Engineer: The target is a gingipain propeptide domain-containing protein: MNRLLAASALLLGLAHAPYCSAEDLQKHPDVLSVEVRANGANRFDFDVTISSPYDTPQRYADGFRVSGTDGRNYGERKLLHDHATEQPFTRDLYDVDIPAGIRAVRVQARDQQYGYGGKTVEVALPGR

The starting antibody Fv, numbered sequentially along its heavy (H:) and light (L:) chains, is: VH: QITLKESGPTLVKPTQTLTLTCTVSGFSLTDYNVHWIRQPPGKALEWLGVIWTSGRTSYNAAFMSRLTITKDNSKNQVVLTMNNMDPVDTATYYCARRAGDRSPPGYWGQGTLVTVSS VL: DIQMTQSPSSLSASVGDRVTITCKASQDINGALAWYQQKPGKAPKLLIYDAYRRYTGVPDRFSGSGYGTDFTFTISSLQPEDIATYFCQQYKTRTLTFGQGTKLEIK

In silico complex, binder last:
């Protein structure tokens, strides 16, 4: 319980309260939740909630993707500006075509500088 | 800089087919979905359908039997075709695009009033 | 489809008044709600998205609140140029649906 925090990063941050170490900086957006709806004909609509509290106009979460457990990318959403004043935020990716053999997908967000990373969410496809 | 403009006939007779063209500028149809939305005089807006970046379409169930949306990415044109027009289809027809990354429509054409009467 | 019920259908107020318009969704839409201003003969203008966020360039007298099914739009101090019809729109699903509008007049 007392070790849930990343002890080295938080202890360094707390022990040196006047500054933030590089270990405390989030490098990738985190996907917090995914809502998915089936629309028939192997089509799905996603609403993806992302946390990138580090966002600035110069560096921000710039996308997310929906990938199958088979490793294939089924859809990507570009994000075109920072979300510094809109944290966390939800964006859609609709009408994604996902083949019948796929029962679940993973959603991962992208940082403009560091690429894809951070927390992912795996979600079951309704009706699969 | 981002513009959408509807063009086509302003008067059609009952049973005729309506064809409207939305010409876009300042963005690519490969990057943004385009919606068709109409507003009967004095009434609420009604979503008709969308053409996705892929070229696939989705339609409001109330209109899907007589509605077709197509596009030509190289011409920056999205075309609405609605068969079997009726006087209740009299409305201002809009094409629209989402507001930047935000989900709701935020760029609208000026609209074109289509009157259906004999 | 998700039905949007807006109230009141019309209202009359004086310059400087606080104006409140409500919108109710027939099912939970989380915060996926926009508010628009529409003047006669013009296309809708986006004011509020995600229930409470002001769109670019929108004056701070316009605000929104709510989550789930019940939403409120407020003009804190009515100005002469705010004469218009205001309506809500949900985008929780791909089928966009709109409130019937509130016609706002100035006494």
């Amino acid at each position: 319980m007392n070790r849930l925090l990343a002890a080295s990063a938080l202890l360094l941050g707390l022990a040196h309260a006047p500054y933030c170490s590089a270990e405390d900086l989030q490098k990738h957006p985190d996907v917090l939740s995914v809502e998915v709806r089936a629309n028939g004909a192997n089509r799905f609509d996603f609403d993806v909630t992302i946390s990138s509290p580090y966002d600035t106009p110069q560096r921000y979460a710039d996308g997310f993707r929906v990938s199958g457990t088979d490793g294939r990318n089924y859809g990507e959403r570009k994000l075109l500006h920072d979300h510094a004043t809109e944290q966390p935020f939800t964006r859609d990716l609709y009408d994604v075509d996902i083949p019948a053999g796929i029962r679940a997908v993973r959603v991962q967000a992208r940082d403009q500088q560091y690429g894809y990373g951070g927390k992912t969410v795996e979600v079951a496809l309704p009706g699969r | 800089q981002i513009t959408l403009k509807e063009s086509g006939p302003t008067l059609v007779k009952p049973t005729q087919t309506l064809t409207l063209t939305c010409t876009v500028s300042g963005f690519s149809l490969t990057d943004y979905n385009v919606h068709w939305i109409r507003q009967p005089p004095g009434k609420a807006l009604e979503w008709l359908g969308v053409i996705w970046t892929s070229g696939r379409t989705s339609y409001n169930a109330a209109f899907m039997s007589r509605l077709t949306i197509t596009k030509d990415n190289s011409k920056n044109q999205v075309v609405l075709t609605m068969n079997n027009m009726d006087p209740v289809d009299t409305a201002t027809y809009y094409c629209a695009r989402r507001a930047g990354d935000r989900s709701p429509p935020g760029y609208w054409g000026q609209g074109t009033l289509v009157t259906v009467s004999s | 489809d998700i039905q949007m019920t807006q109230s009141p259908s019309s209202l009359s107020a004086s310059v400087g008044d606080r104006v409140t318009i409500t919108c109710k969704a027939s099912q939970d839409i989380n915060g996926a709600l926009a508010w628009y201003q529409q003047k006669p003969g013009k296309a809708p203008k986006l004011l509020i998205y995600d229930a409470y966020r002001r769109y670019t360039g929108v004056p701070d007298r316009f605000s929104g609140s709510g989550y789930g099914t019940d939403f409120t739009f407020t003009i804190s101090s009515l100005q002469p140029e705010d004469i218009a019809t205001y309506f809500c729109q949900q985008y929780k699903t791909r089928t966009l649906t709109f409130g019937q509008g509130t016609k706002l007049e100035i006494k």

Analyst: All binding outcomes here are computed from the interfaces of predicted structures, with nothing measured.

Engineer: The first candidate has D to Y at position H:31 and R to H at position L:94. What happens?

Analyst: Predicted affinity is far lower than for the starting design, which stays the reference. L:R94 originally forms salt bridges with target D45 and D95 and lies against N39 and Y94, while H:D31 only grazes target K78. The candidate has no reliable pose. A shorter, mostly neutral histidine probably cannot keep those bridges, though neither substitution is isolated.

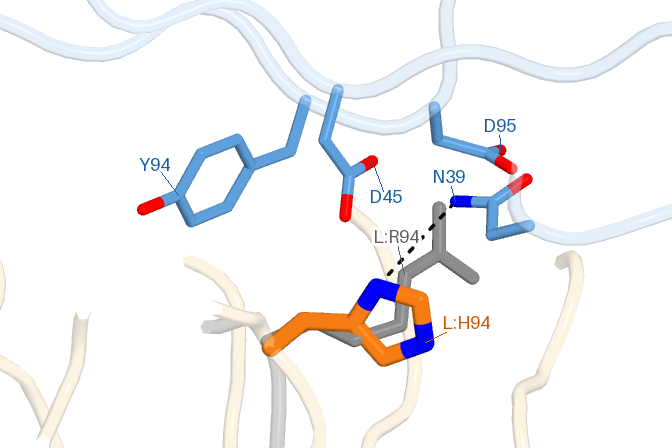
R to H at position L:94, with the old side chain gray, the new one orange and target N39, D45, Y94 and D95 blue. In every panel, a dashed line is a polar contact in that particular model; the discussion ignores those that don't recur across predictions.

Engineer: What about R to D at position H:56 with D to Y at position H:101?

Analyst: The modelled interface deteriorates sharply, leaving no dependable placement. In the reference, H:R56 pairs with target D95, and H:D101 nestles against target L79, L80 and H81 while its backbone hydrogen-bonds to R77 and R91. An acid may repel D95, and tyrosine may crowd that loop.

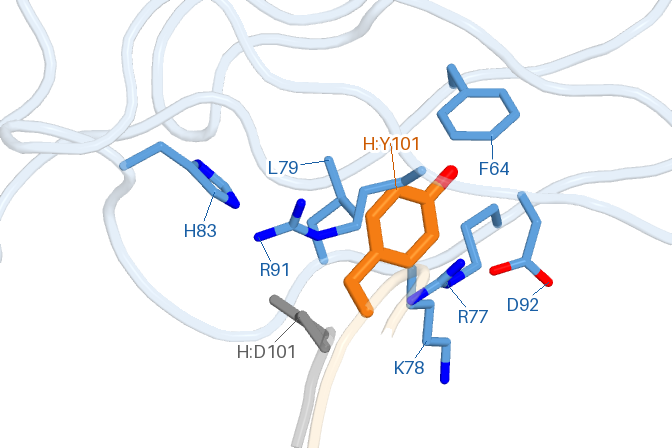
D to Y at position H:101, overlaid on the reference pose near target R77, L79, H83 and R91.

Engineer: And W to V at position H:52 with R to E at position H:56?

Analyst: Predicted affinity is much lower, and the pose is uncertain. H:W52 normally rests on target Y94 and D95. Valine offers far less surface, and glutamate reverses the charge facing D95, so both could undermine the same patch.

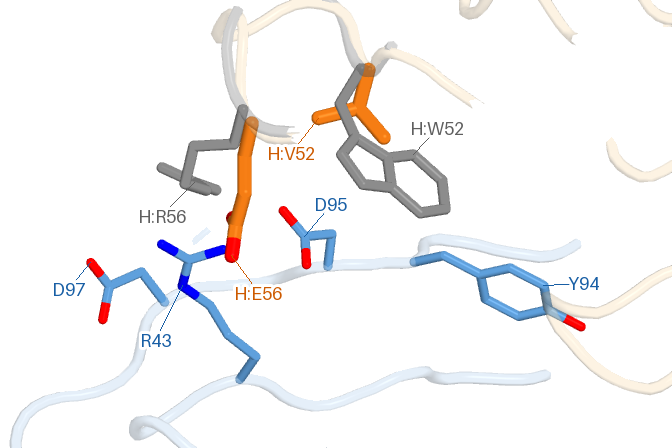
R to E at position H:56 and W to V at position H:52, overlaid on the reference pose near target R43, Y94 and D95.

Engineer: How does W to Y at position H:52 fare with R to G at position H:98?

Analyst: The modelled interface deteriorates severely, with no trustworthy pose. Glycine removes a positive charge near target R77, which looks helpful, but it may also loosen the binder's loop. Tyrosine may cover target Y94 less well than tryptophan.

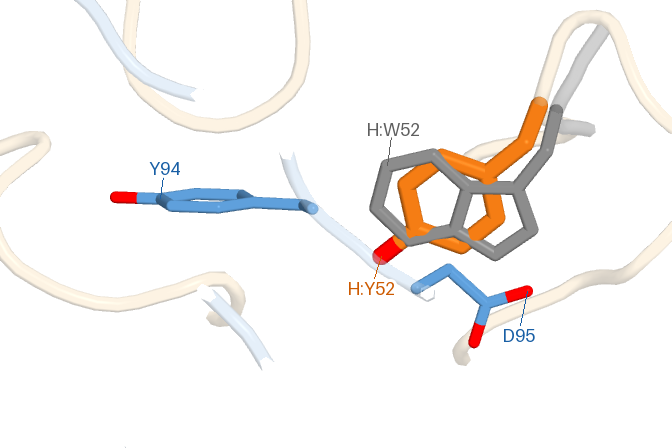
W to Y at position H:52, overlaid on the reference pose beside target Y94 and D95.

Engineer: What comes of R to L at position H:102 and N to T at position L:30?

Analyst: Predicted affinity is higher, and this candidate becomes the reference. H:R102 gives up a hydrogen bond to target H81, and leucine only brushes R77 and R91. L:T30 loses a faint contact with target E35. These contacts do not explain the gain, though less positive charge near the target's arginines may help.

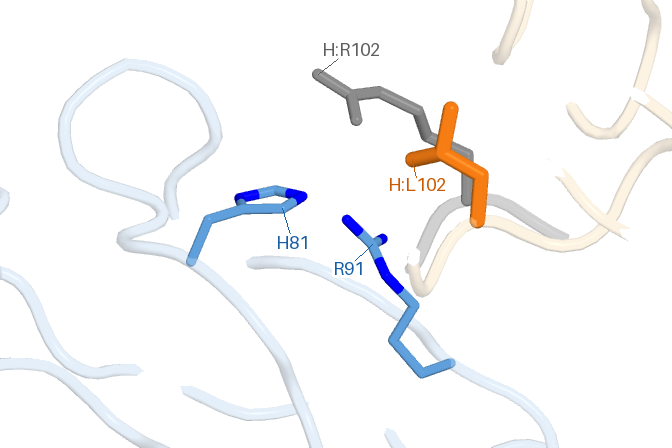
R to L at position H:102, beside target H81 and R91.

Engineer: Next come S to G at position H:103, D to L at position L:50, Y to N at position L:91 and R to K at position L:94.

Analyst: Predicted affinity is far lower, and no convincing pose emerges. Glycine removes the hydroxyl of H:S103, a hydrogen-bond partner of target D92, and lysine may not span target D45 and D95 as L:R94 does. L:Y91 only skims target Y94 in the reference. Any relief from removing L:D50's charge near target E86 appears insufficient.

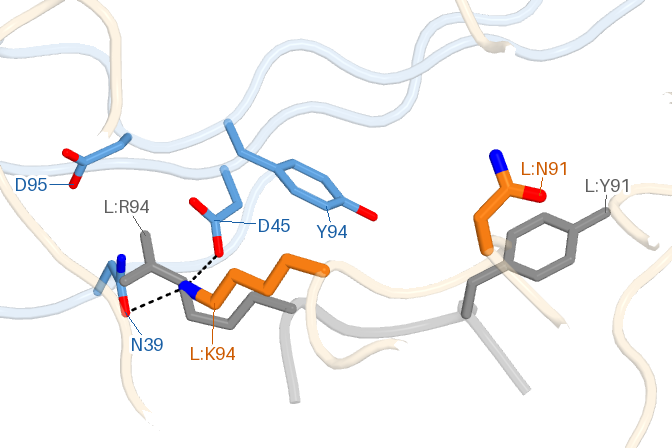
R to K at position L:94 and Y to N at position L:91, with target N39, D45, Y94 and D95.

Engineer: Consider Y to H at position H:32, Y to L at position L:49, Y to N at position L:52 and R to Y at position L:94.

Analyst: The modelled interface deteriorates greatly, and the binder cannot be placed reliably. The three replaced tyrosines have little or no target contact in the reference, so suspicion falls on losing the salt bridges of L:R94, without proof.

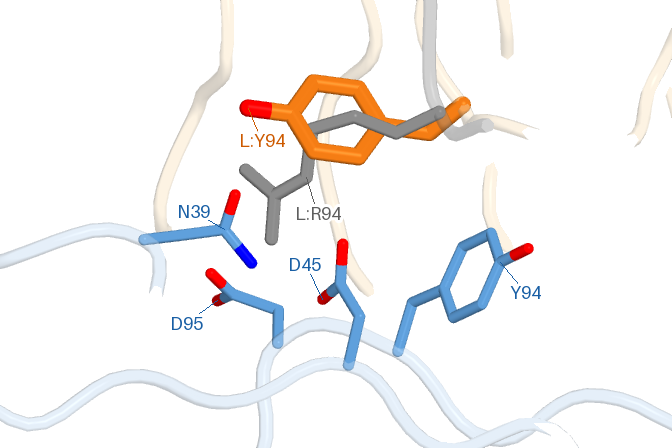
R to Y at position L:94, overlaid on the reference pose near target N39, D45, Y94 and D95.

Engineer: What about W to Y at position H:52 with T to N at position L:30?

Analyst: Predicted affinity is much lower. L:N30 gains a hydrogen bond to target E35, but H:Y52 packs only against target D95, losing Y94. Since asparagine merely restores the starting residue, the smaller ring is the likelier cause.

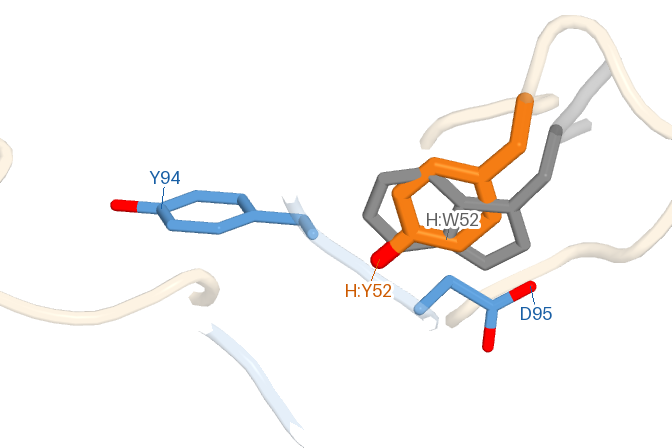
W to Y at position H:52, beside target Y94 and D95.

Engineer: And W to Y at position H:52 with R to K at position H:98?

Analyst: The modelled interface deteriorates steeply, with no credible pose. Lysine preserves the charge near target R77, so this pair looks conservative. The recurring loss of tryptophan suggests that its broad ring matters against target Y94, although lysine may contribute.

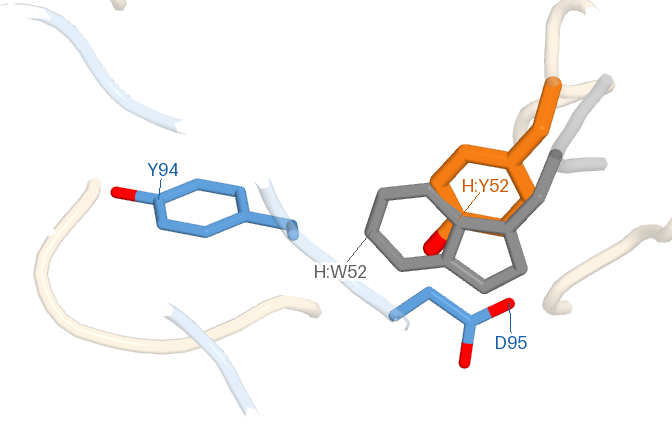
Target Y94 and D95 with W to Y at position H:52.

Engineer: How about N to D at position H:33 and S to D at position H:103?

Analyst: The modelled interface improves, and both substitutions enter the reference. Where serine hydrogen-bonds to target D92, H:D103 forms a salt bridge with target R77, packs against R91 and D92, and bonds to D92's backbone. That plausibly outweighs having two acids close together. Position H:33 has no stable target contact before or after.

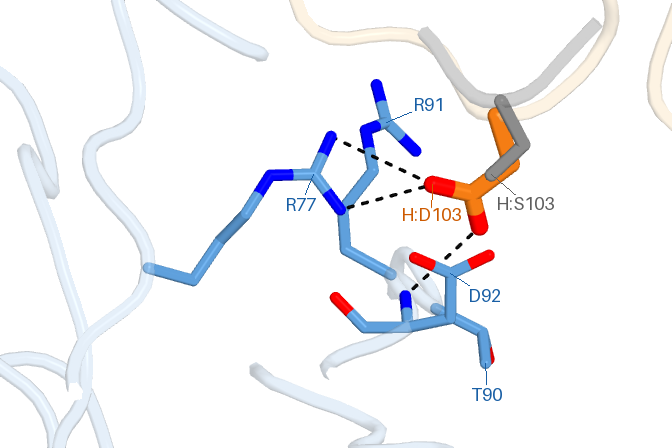
S to D at position H:103, among target R77, T90, R91 and D92.

Engineer: What follows from R to H at position H:56 and D to L at position H:101?

Analyst: Predicted affinity is far lower, with the pose unresolved. In this reference, H:D101 also bridges to target R91 and hydrogen-bonds to H81 and H83, which leucine's side chain cannot do. Histidine probably also forfeits the bridge from H:R56 to target D95.

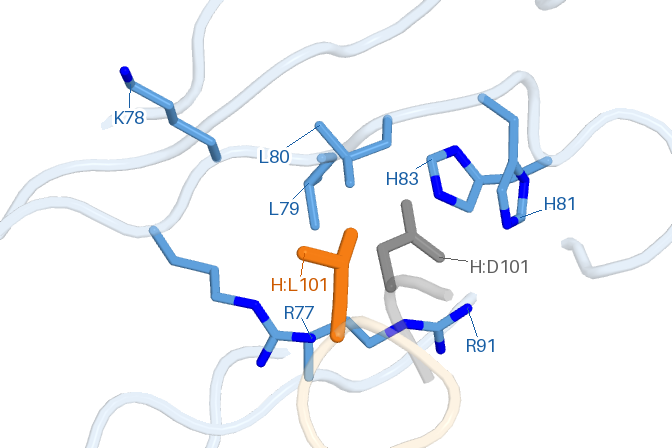
D to L at position H:101, overlaid on the reference pose near target R77, L80, H81, H83 and R91.

Engineer: Take T to V at position H:57, L to Y at position H:102, R to Y at position L:53 and T to L at position L:93.

Analyst: Predicted affinity is lower, and the pose shifts. H:Y102 trades a backbone bond to target R77 for contacts with R3, D47 and T90 through D92. L:Y53 leaves target T85 and E86 for L4, L:L93 leans on target R37, and H:V57 remains peripheral. H:D31 and H:Y32 gain contacts around target K78 and L80, but H:W52 loses its packing and H:R56 its bridge at target D95, while H:D101 leaves target L79. The new contacts apparently fail to repay those losses.

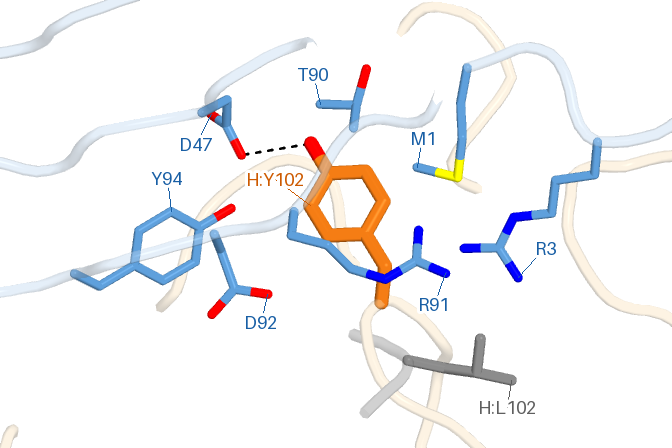
L to Y at position H:102, with target R3, D47, T90, R91 and D92.

Engineer: What about R to H at position H:56, R to E at position H:98, D to E at position H:101 and R to N at position L:94?

Analyst: The modelled interface deteriorates drastically, and no placement is dependable. Both arginines that pair with target D95 disappear, and the longer H:E101 may not fit aspartate's niche. Any attraction between H:E98 and target R77 seems too little to compensate.

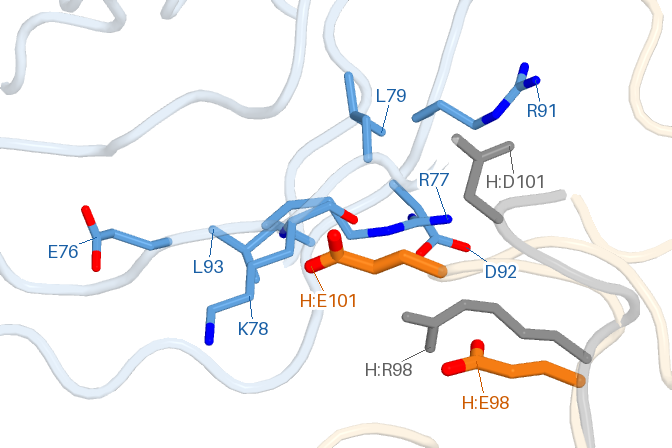
D to E at position H:101 and R to E at position H:98, overlaid on the reference pose near target R77, L79, R91 and D92.

Engineer: And R to D at position H:98 with D to Q at position H:103?

Analyst: Predicted affinity is much lower, without a reliable pose. In the reference, H:R98 lies against target R77 and H:D103 forms a salt bridge with it. Neutral glutamine cannot keep that bridge, and an acid at H:98 is apparently no replacement.

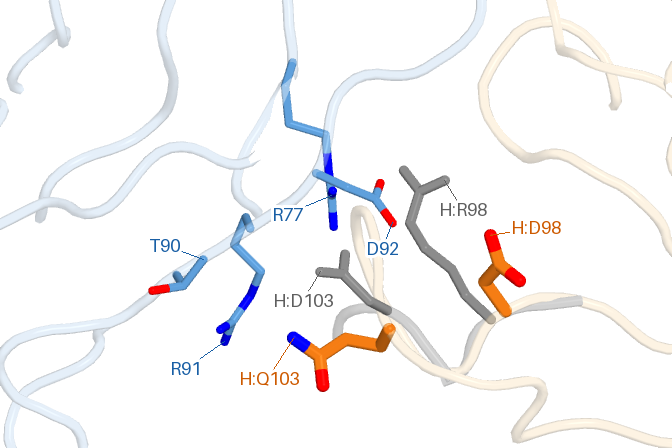
D to Q at position H:103 and R to D at position H:98, overlaid on the reference pose near target R77, T90, R91 and D92.

Engineer: Now T to S at position H:57, G to D at position H:100, T to N at position L:30 and A to R at position L:32?

Analyst: Predicted affinity is higher, and all four carry into the reference. L:R32 reaches target T90, which alanine does not, packing there and bonding to its backbone. L:N30 hydrogen-bonds to target E35, H:D100 grazes target H81, and H:S57 makes no lasting contact. Elsewhere, L:R94 gains a bond to target N39, while H:D101 loses one to target H83 and L:K92 loses a bridge to target D47. The new light-chain bonds plausibly drive the gain, but no substitution is isolated.

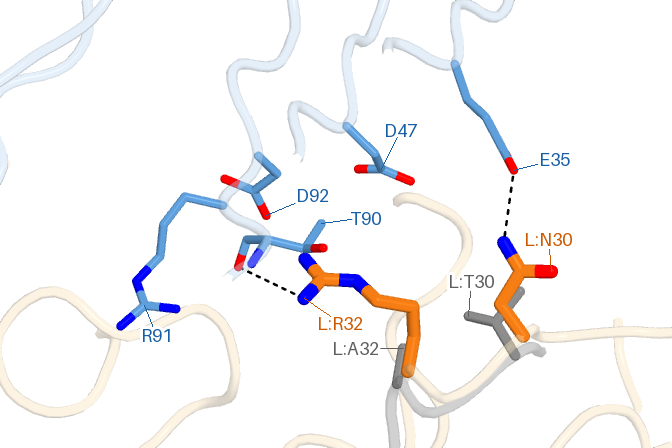
A to R at position L:32 and T to N at position L:30, with target E35, D47 and T90.

Engineer: What happens with W to Y at position H:52, D to E at position H:100, L to Q at position H:102 and R to A at position L:32?

Analyst: The modelled interface deteriorates sharply. H:Y52 again misses target Y94, L:A32 loses target T90, and H:Q102 lacks leucine's backbone bond to target R77. These losses seem to outweigh new packing by H:E100 on target H81 and H:R98 on R77, and a restored bond from H:D101 to target H83.

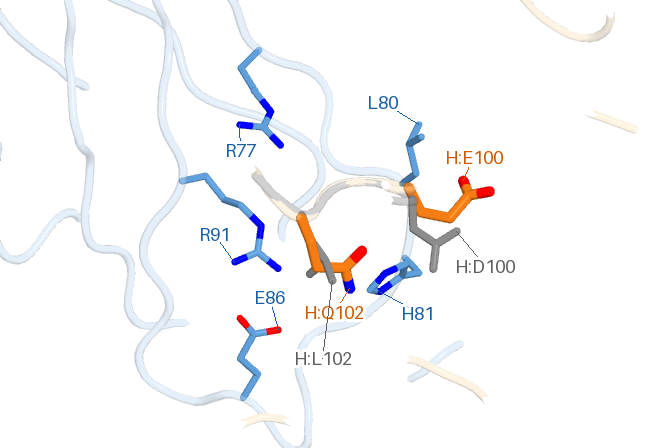
L to Q at position H:102 and D to E at position H:100, near target R77, H81 and R91.

Engineer: Which design is best overall?

Analyst: The fifteenth candidate, whose predicted affinity is far higher than the starting design's and whose interface is confidently modelled. It carries H:D33, H:S57, H:D100, H:L102, H:D103 and L:R32, with L:N30 restored: VH: QITLKESGPTLVKPTQTLTLTCTVSGFSLTDYDVHWIRQPPGKALEWLGVIWTSGRSSYNAAFMSRLTITKDNSKNQVVLTMNNMDPVDTATYYCARRADDLDPPGYWGQGTLVTVSS VL: DIQMTQSPSSLSASVGDRVTITCKASQDINGRLAWYQQKPGKAPKLLIYDAYRRYTGVPDRFSGSGYGTDFTFTISSLQPEDIATYFCQQYKTRTLTFGQGTKLEIK

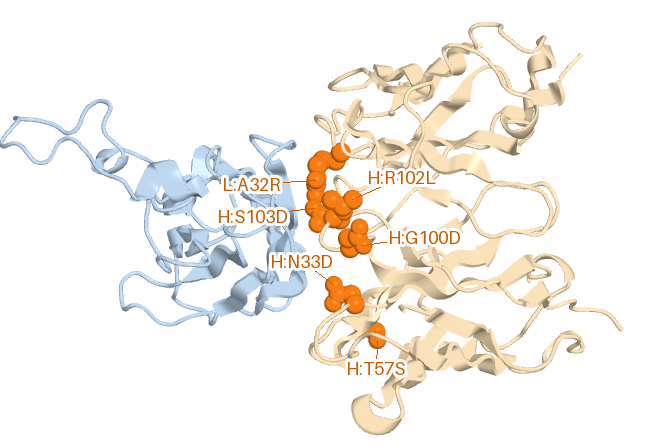
The final complex, with the target pale blue, the binder pale orange and side chains that differ from the start as orange spheres.

Engineer: So what does this target want from a binder?

Analyst: The predictions favor tryptophan at H:52 against target Y94 and D95, and arginine at L:94 bridging target D45 and D95. They favor short acids at H:101, by the target's L79 to H81 loop, and H:103, facing target R77, with leucine between them. Polar side chains complete the interface: L:N30 and L:K92 at target E35, L:R32 at target T90, and L:Y49 and L:R53 at target E86.

They also favor keeping H:R56 and H:R98 despite nearby like charges. In the final model, the former packs against target R43 and the latter bridges to target D92. They disfavor shrinking H:W52, replacing L:R94 or H:D101, and adding bulk that shifts the pose. Because every candidate combines substitutions, these preferences for single positions remain inferences.